The target is a TonB C-terminal domain-containing protein from Burkholderiales: MMKHQLTLVALSTLVFAAAWFSEVKAQTPEYGIKDDRPAAGSAIRPYAVRGSAIPIDKTYEELTPEEKQVVNTWYEHIPPGDEPPFPLEGLRPIYAALSKAQAKLMAQGELYIFATVDAKGQVTSTKIIGNPSPEMTKFAASLLLLTKFKPAVCGGAPCIMDFPLRHMFIVN

The starting design is a 65-residue minibinder: MKVLMERSIPEESDIEEAIDKLLEESIEFAKFVAEHGLPPGKKLRLVIFRKDGRLYSRVEEVDAQ

This is the structural model for those sequences.
Amino acid sequence: MMKHQLTLVALSTLVFAAAWFSEVKAQTPEYGIKDDRPAAGSAIRPYAVRGSAIPIDKTYEELTPEEKQVVNTWYEHIPPGDEPPFPLEGLRPIYAALSKAQAKLMAQGELYIFATVDAKGQVTSTKIIGNPSPEMTKFAASLLLLTKFKPAVCGGAPCIMDFPLRHMFIVN
Amino acid sequence: MKVLMERSIPEESDIEEAIDKLLEESIEFAKFVAEHGLPPGKKLRLVIFRKDGRLYSRVEEVDAQ
């Protein structure tokens, strides 16, 4: 038994694949990032994230103080002077990509992913909370890993902090 | 651990230019996972990682624990 091949990836997703023969198996792959590092930073509020409350065309610096406070409500606590991570080009590249993917993938259900953003603004790992489909979840995780972020600021210096992506996919 | 499928794109890919490739990979991986038989005591794992300036996606067959 080769125990060292098992990664210490903290997987929050239940991964299923279904067999369509007389023997039914629900299987989905585990999602993880090989180059995982322990996350540091603030806890995200379980129910605070709202996907469309922030203008998608604004960078973090272009957000009004009120809009920055909306972003802060995604977290249990952001100390005064601290900043959460935010996509460097705003939310539009993420949502445009998800919309294009949805036109083909036709996912149903909630996507909810935490992306760990390091002090250089690079996503280093993801944690899957809501998985609407294997294909959409794989697409979204890859998309976040390609997305560049303004890093979080803690005590005036760049720091590691998670970014939440939450979106309900509906097929009409 | 056994590598069953692997794909990659440049890590510096612009999102708008990469969307179609990522979408193709996502469909391909989901189809592979749905059609692949799983031996007793094994599970499938999708791993996404950076190596040598590229973003890899990989399906691994690993021991269930």

The site is a largely helical face of the target. Ala97, Ala101, Leu105, Phe139, Leu143, Leu145 and Leu146 supply nonpolar surface, bordered by the charged Lys100, Lys104, Glu135 and Lys138. The binder lays its helix across this face, with its strands alongside. All structures and outcomes here are computed, from predicted complexes judged at their interface, and none is measured.

Each step edits the incumbent, the best binder so far, and is compared with it.

## Step 1: positions 33 and 34

With isoleucine in place of Val33 and serine in place of Ala34, predicted affinity is essentially unchanged. Neither helix position holds a steady target contact before or after, which probably explains the indifference. The starting design remains the incumbent.

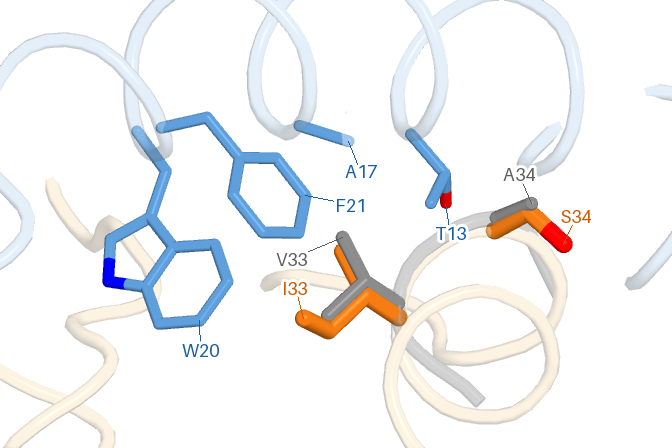
Ile33 and Ser34 with target Ala17, Trp20 and Phe21, the old binder overlaid; old side chains are gray, new ones orange and target residues blue. Here and below, any dashes link polar atoms that lie close in one sampled model; the discussion ignores those that don't recur across predictions.

## Step 2: positions 23 and 37

Isoleucine in place of Leu23, with lysine in place of Gly37, is predicted to boost binding. In the helix, Ile23 keeps the target's Ala101, Lys104 and Phe139 while trading Leu105 for Lys100. Its earlier-branching shape may fit better between ring and lysine stems, though the loop edit, which makes no steady contact, could also contribute. Both are carried forward.

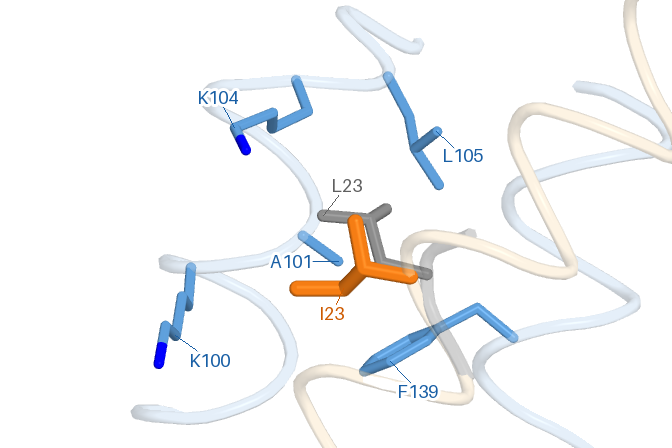
The Leu23-to-isoleucine edit among target Lys100, Ala101, Lys104, Leu105 and Phe139.

## Step 3: positions 44 and 50

Tyrosine in place of Leu44 and aspartate in place of Arg50 leave predicted affinity far lower. Arg50, on the second strand, packs against target Gln122 and Leu145 and hydrogen-bonds to the backbone of Val123 and Leu145. Short, acidic aspartate does none of this. Position 44 also loses its backbone bond to target Glu30, and the pose shifts.

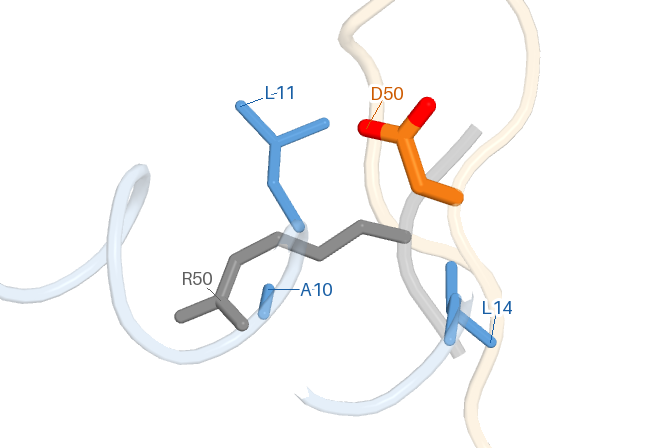
The Arg50-to-aspartate edit with target Ala10, Leu11 and Leu14, the old binder overlaid.

## Step 4: positions 11 and 27

Given histidine in place of Glu11 and phenylalanine in place of Ile27, the binder is predicted to bind much more weakly. Yet both glancing contacts become firmer: His11 packs on target Leu146, Phe27 on Leu105. The binder's Arg50 stops packing on target Leu145, but the contacts hardly explain so large a drop.

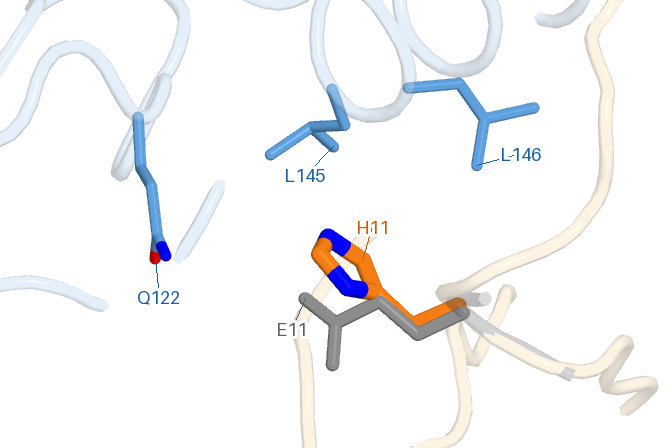
The Glu11-to-histidine edit near target Gln122, Leu145 and Leu146.

## Step 5: positions 23 and 25

Aspartate in place of Ile23 and glutamine in place of Glu25 come out far behind in the prediction. Asp23 only grazes the target patch that isoleucine covers, and Gln25 gives up a salt bridge to target Lys138. Despite the nearby lysines, a carboxylate probably suits the surface around Ala101 and Phe139 poorly.

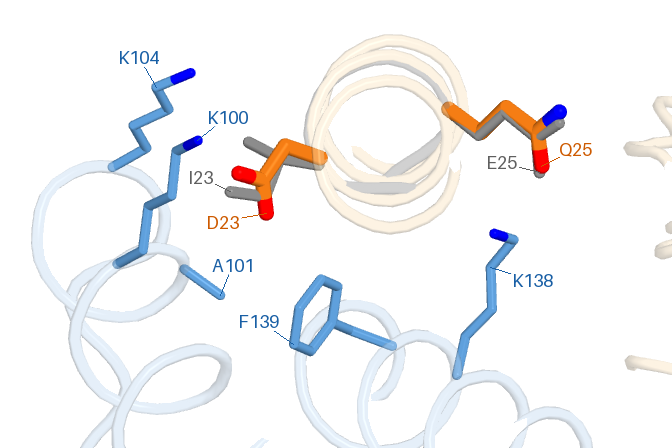
Asp23 and Gln25 with target Lys100, Lys104, Lys138 and Phe139, the old binder overlaid.

## Step 6: positions 11 and 43

Predicted affinity holds level with aspartate in place of Glu11 and arginine in place of Lys43. Both preserve charge: position 11 still just brushes target Leu146, and position 43 keeps its salt bridge to target Glu30. The incumbent stays.

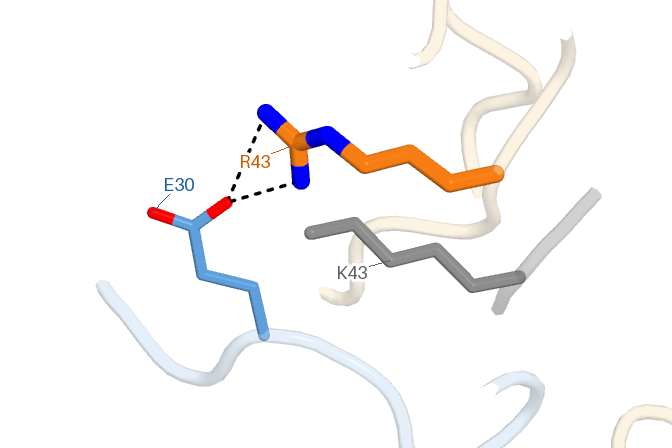
The Lys43-to-arginine edit beside target Glu30.

## Step 7: positions 19, 27 and 29

Valine in place of Ile19, leucine in place of Ile27 and tyrosine in place of Phe29 are predicted to diminish binding sharply. In the incumbent's helix, Ile19 rests on target Ala97 and Phe139, Ile27 skims Lys104 and Leu105, and Phe29 lies against Pro29, Pro134, Glu135 and Lys138. The variant cannot be placed reliably, so its contacts offer no explanation.

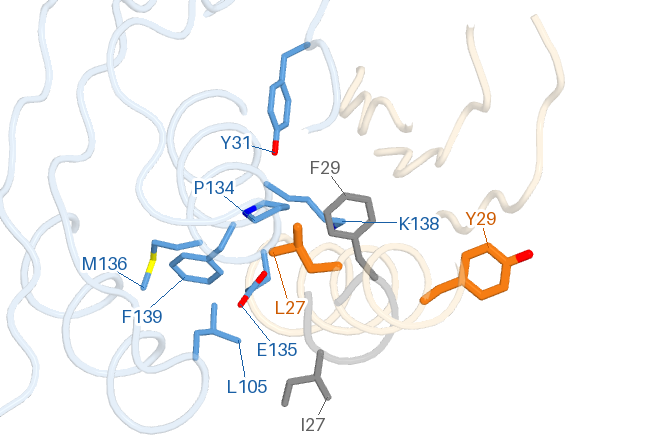
Leu27 and Tyr29 laid onto the earlier pose, near target Leu105, Pro134 and Lys138.

## Step 8: positions 22, 24 and 44

The prediction puts phenylalanine in place of Leu22, asparagine in place of Glu24 and asparagine in place of Leu44 far behind. Again the pose is uncertain. Leu22 normally packs on target Phe139 and Ser142, where a ring may be too bulky. Glu24 has no steady contact and Leu44 bonds through its backbone, but asparagine could destabilize their helix and strand.

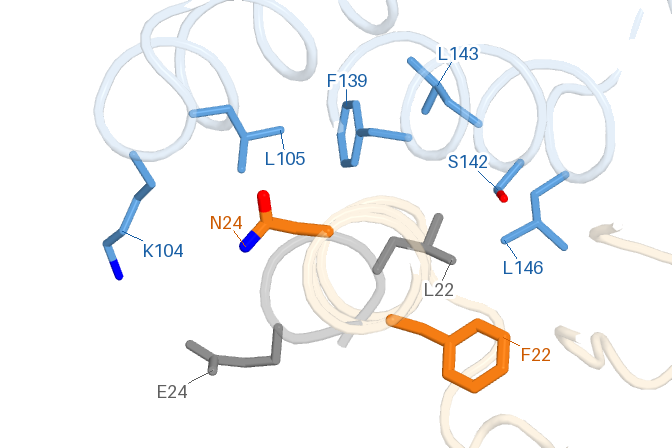
Phe22 and Asn24 laid onto the earlier pose, near target Lys104, Phe139 and Ser142.

## Step 9: positions 38 and 43

With serine in place of Leu38 and tyrosine in place of Lys43, predicted affinity is much lower. The loop loses its light touch on target Gln27, and uncharged tyrosine cannot keep the salt bridge to target Glu30. The pose shifts and the binder's Arg50 loses its packing, so the cost may extend beyond the edited positions.

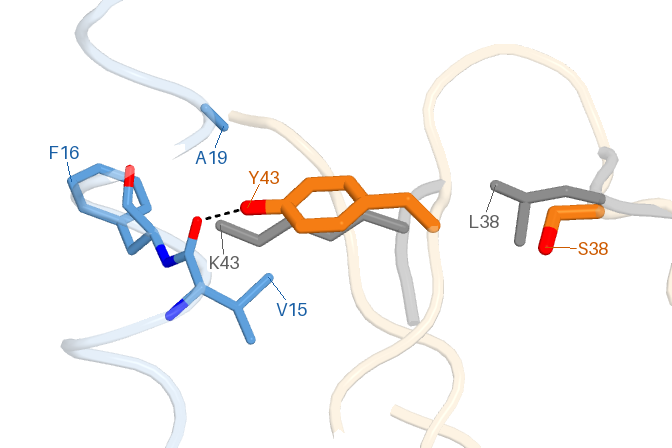
Ser38 and Tyr43 with target Val15, Phe16 and Ala19, the old binder overlaid.

## Step 10: positions 23 and 55

A binder with phenylalanine in place of Ile23 and tryptophan in place of Leu55 is predicted to bind far more weakly. Phe23 exchanges target Lys100 for Leu105. On the third strand, Trp55 keeps target Leu145 and reaches Thr124 but leaves Ser142 and Leu146. The pose shifts and the binder's Arg50 loses its bond to target Val123, suggesting that the added bulk displaces the binder.

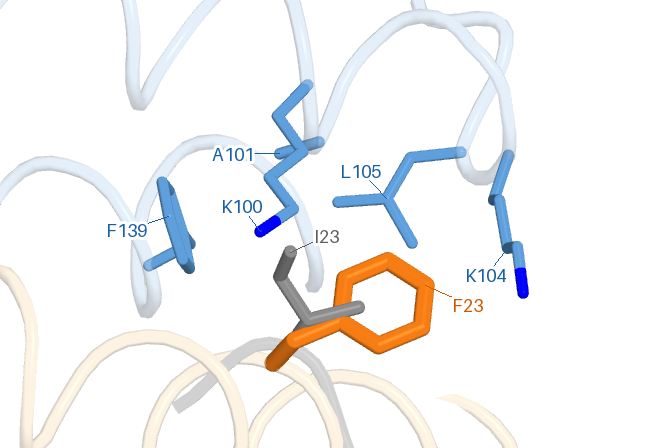
The Ile23-to-phenylalanine edit among target Ala101, Lys104, Leu105 and Phe139.

## Step 11: positions 11 and 47

Glutamine in place of Glu11 and leucine in place of Val47 lower predicted affinity. Gln11 packs on target Leu146, while Leu47 loses valine's faint contact with target Gly32. Leucine favors strands less than valine does, which may matter. As in step 4, firmer contact at position 11 accompanies lost packing between the binder's Arg50 and target Leu145.

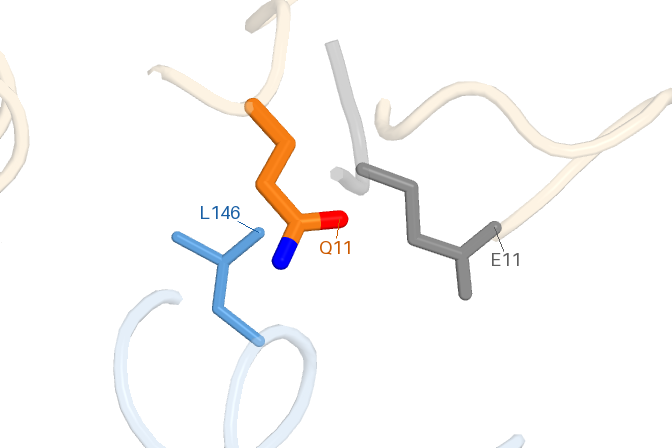
The Glu11-to-glutamine edit near target Leu146, the old binder overlaid.

## Step 12: positions 13, 19 and 48

Leucine in place of Ser13, valine in place of Ile19 and leucine in place of Ile48 come out ahead in the prediction. Leu48, on the second strand, adds target Leu145 to its contact with Ala141. Val19 keeps target Ala97 and trades Phe139 for Lys100, while Leu13 grazes Leu146. The binder's Ile9 and Ile15 also gain packing. Better nonpolar coverage is a plausible cause, and all three edits enter the incumbent.

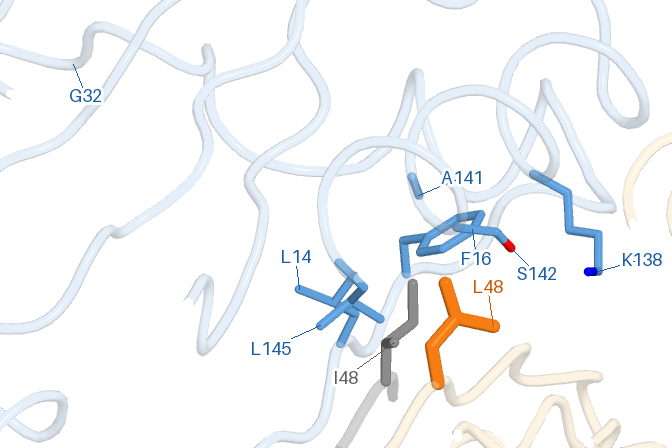
The Ile48-to-leucine edit near target Gly32, Ala141, Ser142 and Leu145.

## Step 13: positions 33, 38 and 46

Predicted affinity is lower with tryptophan in place of Val33, phenylalanine in place of Leu38 and glutamine in place of Leu46. In a shifted pose, position 33 moves from target Trp20 to Pro29, and position 38 still lacks a steady partner. Gln46 keeps target Lys138, adding Tyr31 and a backbone bond to Glu30. These contacts leave the decline unexplained.

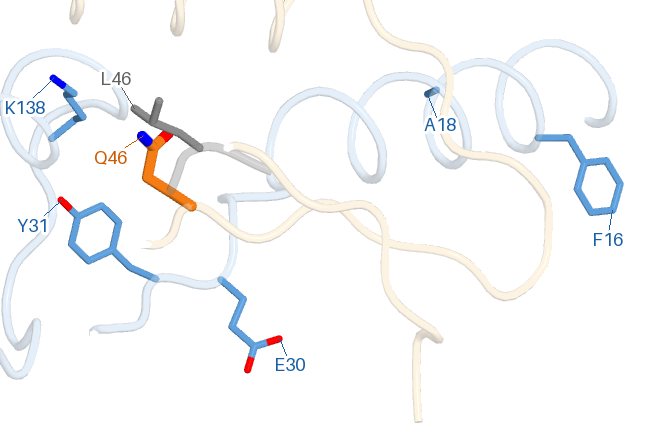
The Leu46-to-glutamine edit near target Glu30, Tyr31 and Lys138.

## Step 14: positions 49 and 50

Leucine in place of Phe49 and glutamate in place of Arg50 are predicted to diminish binding greatly. Position 49 has no steady contact either way, but Glu50 forfeits all of arginine's, and the pose shifts. Together with step 3, this suggests that the target's backbone carbonyls here need a hydrogen-bond donor, a role a carboxylate cannot fill.

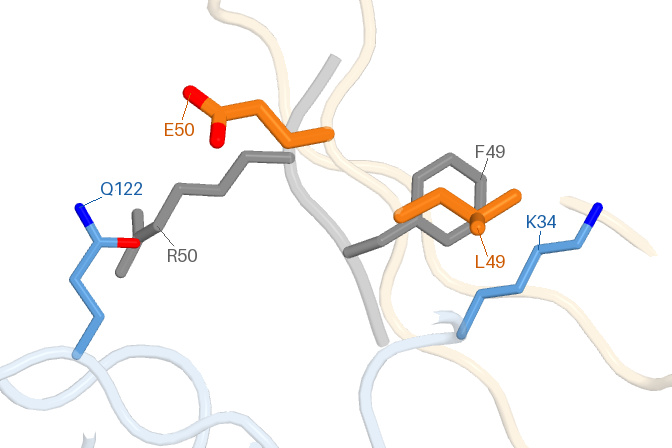
Leu49 and Glu50 with target Lys34 and Gln122, the old binder overlaid.

## Step 15: positions 38 and 44

Tyrosine in place of Leu38 and alanine in place of Leu44 make no appreciable difference to predicted affinity. Position 38 stays without steady contact, and position 44 merely brushes target Pro29 instead of Glu23 as the pose shifts. Neither side chain seems to carry much of the interface, and the incumbent stands.

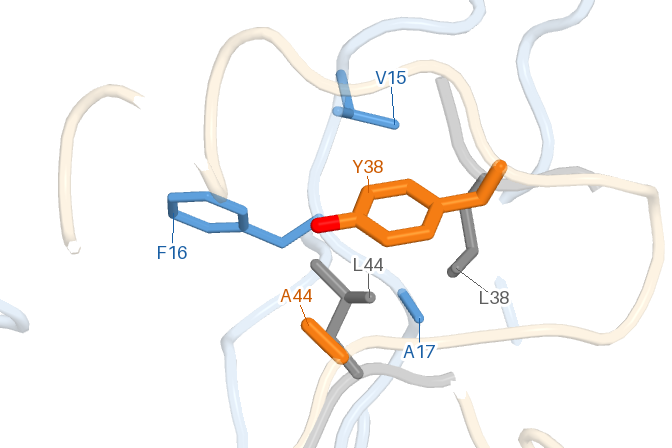
Tyr38 and Ala44 with target Val15, Phe16 and Ala17, the old binder overlaid.

## Step 16: positions 25 and 29

With glutamine in place of Glu25 and tyrosine in place of Phe29, the binder is predicted to bind more tightly. Gln25 surrenders the salt bridge to target Lys138, but Tyr29 packs on that lysine and, in a shifted pose, on target Pro29 and Pro134; aromatic rings often sit well against prolines. The binder's Leu48 also gains a backbone bond to target Gly32. Both edits are kept, although each appeared in an earlier losing combination.

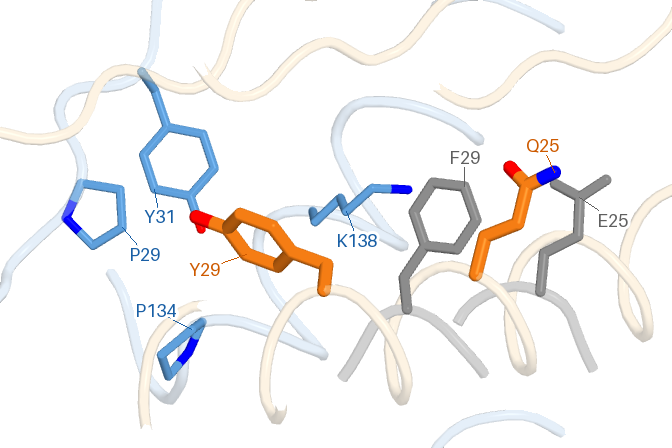
Gln25 and Tyr29 near target Pro29, Tyr31, Pro134 and Lys138.

## Step 17: positions 10 and 29

Isoleucine in place of Pro10 and isoleucine in place of Tyr29 come out behind in the prediction. Ile10 loses proline's slight contact with target Leu146. Ile29 leaves both target prolines and only skims Lys138, consistent with a broad ring being needed to span them.

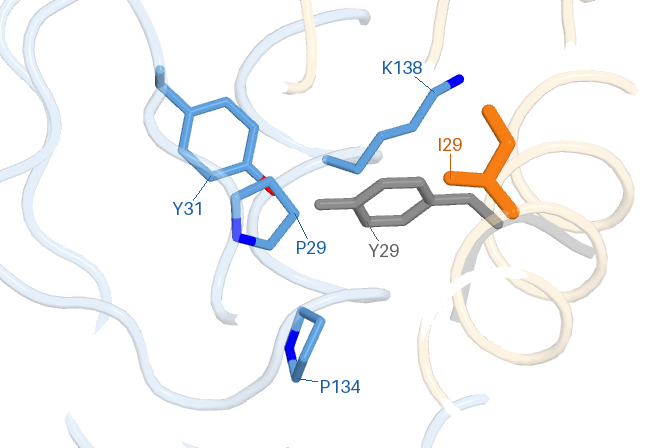
The Tyr29-to-isoleucine edit near target Pro29, Tyr31, Pro134 and Lys138.

## Step 18: positions 43 and 55

Arginine in place of Lys43 and methionine in place of Leu55 leave predicted affinity about where it is. Flexible, nonpolar Met55 covers target Ser142, Leu145 and Leu146 as leucine does. Arg43 loses the salt bridge to target Glu30, so that bridge may be dispensable here. Neither edit is adopted.

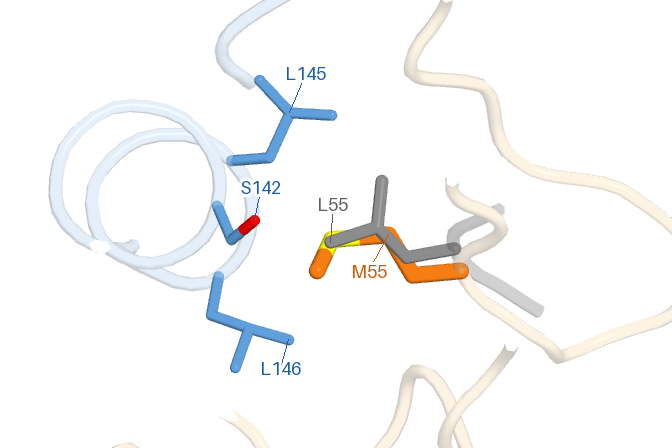
The Leu55-to-methionine edit against target Ser142, Leu145 and Leu146.

## Step 19: positions 19 and 48

The prediction is a draw for threonine in place of Val19 and methionine in place of Leu48. Threonine, shaped like valine, keeps target Ala97, Lys100 and Phe139. Met48 retains target Ala141 and Leu145 and reaches Lys138, but loses the backbone bond to Gly32. The incumbent is retained.

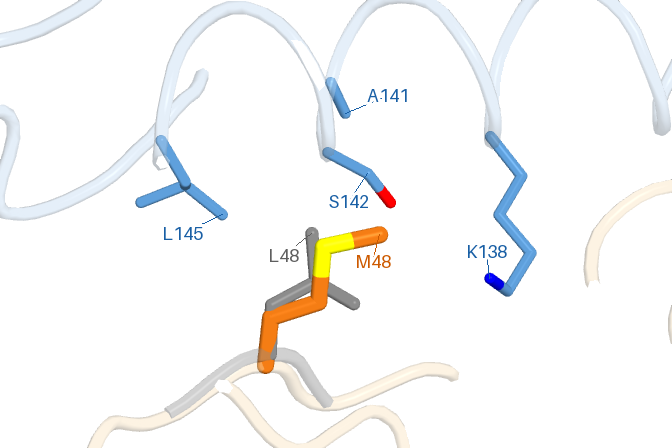
The Leu48-to-methionine edit near target Lys138, Ala141 and Leu145, the old binder overlaid.

## What the predictions favor

The best design combines the edits of steps 2, 12 and 16. Its modelled interface is confident, and its predicted affinity is far higher than at the start: MKVLMERSIPEELDIEEAVDKLIEQSIEYAKFVAEHKLPPGKKLRLVLFRKDGRLYSRVEEVDAQ

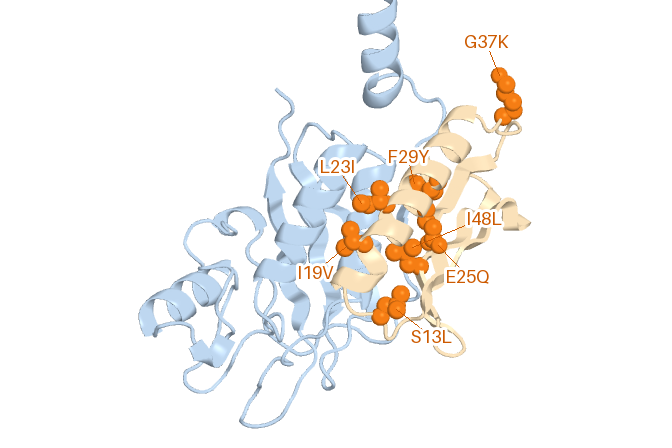
The final complex, target pale blue and binder pale orange, with side chains changed from the start as orange spheres.

The predictions favor aliphatic side chains at binder positions 15, 19, 22 and 23, covering the target from Pro93 and Ala97 across to Phe139 and Leu143, with Asp20 pairing with target Lys100. Threonine appears tolerable at 19. Position 29 favors an aromatic ring against target Pro29, Pro134 and Lys138, while an acid at 25 is optional.

On the strands, leucine or methionine suits positions 48 and 55, around target Leu145. Binder residues 44, 46 and 48 bond backbone to backbone with target Glu30 and Gly32, and Arg50 supplies reach and donors for the backbone of target Val123 and Leu145.

Although every step combines edits, the predictions argue against acids at 23 or 50, large rings at 22, 23 or 55, and added contacts that come at the expense of Arg50.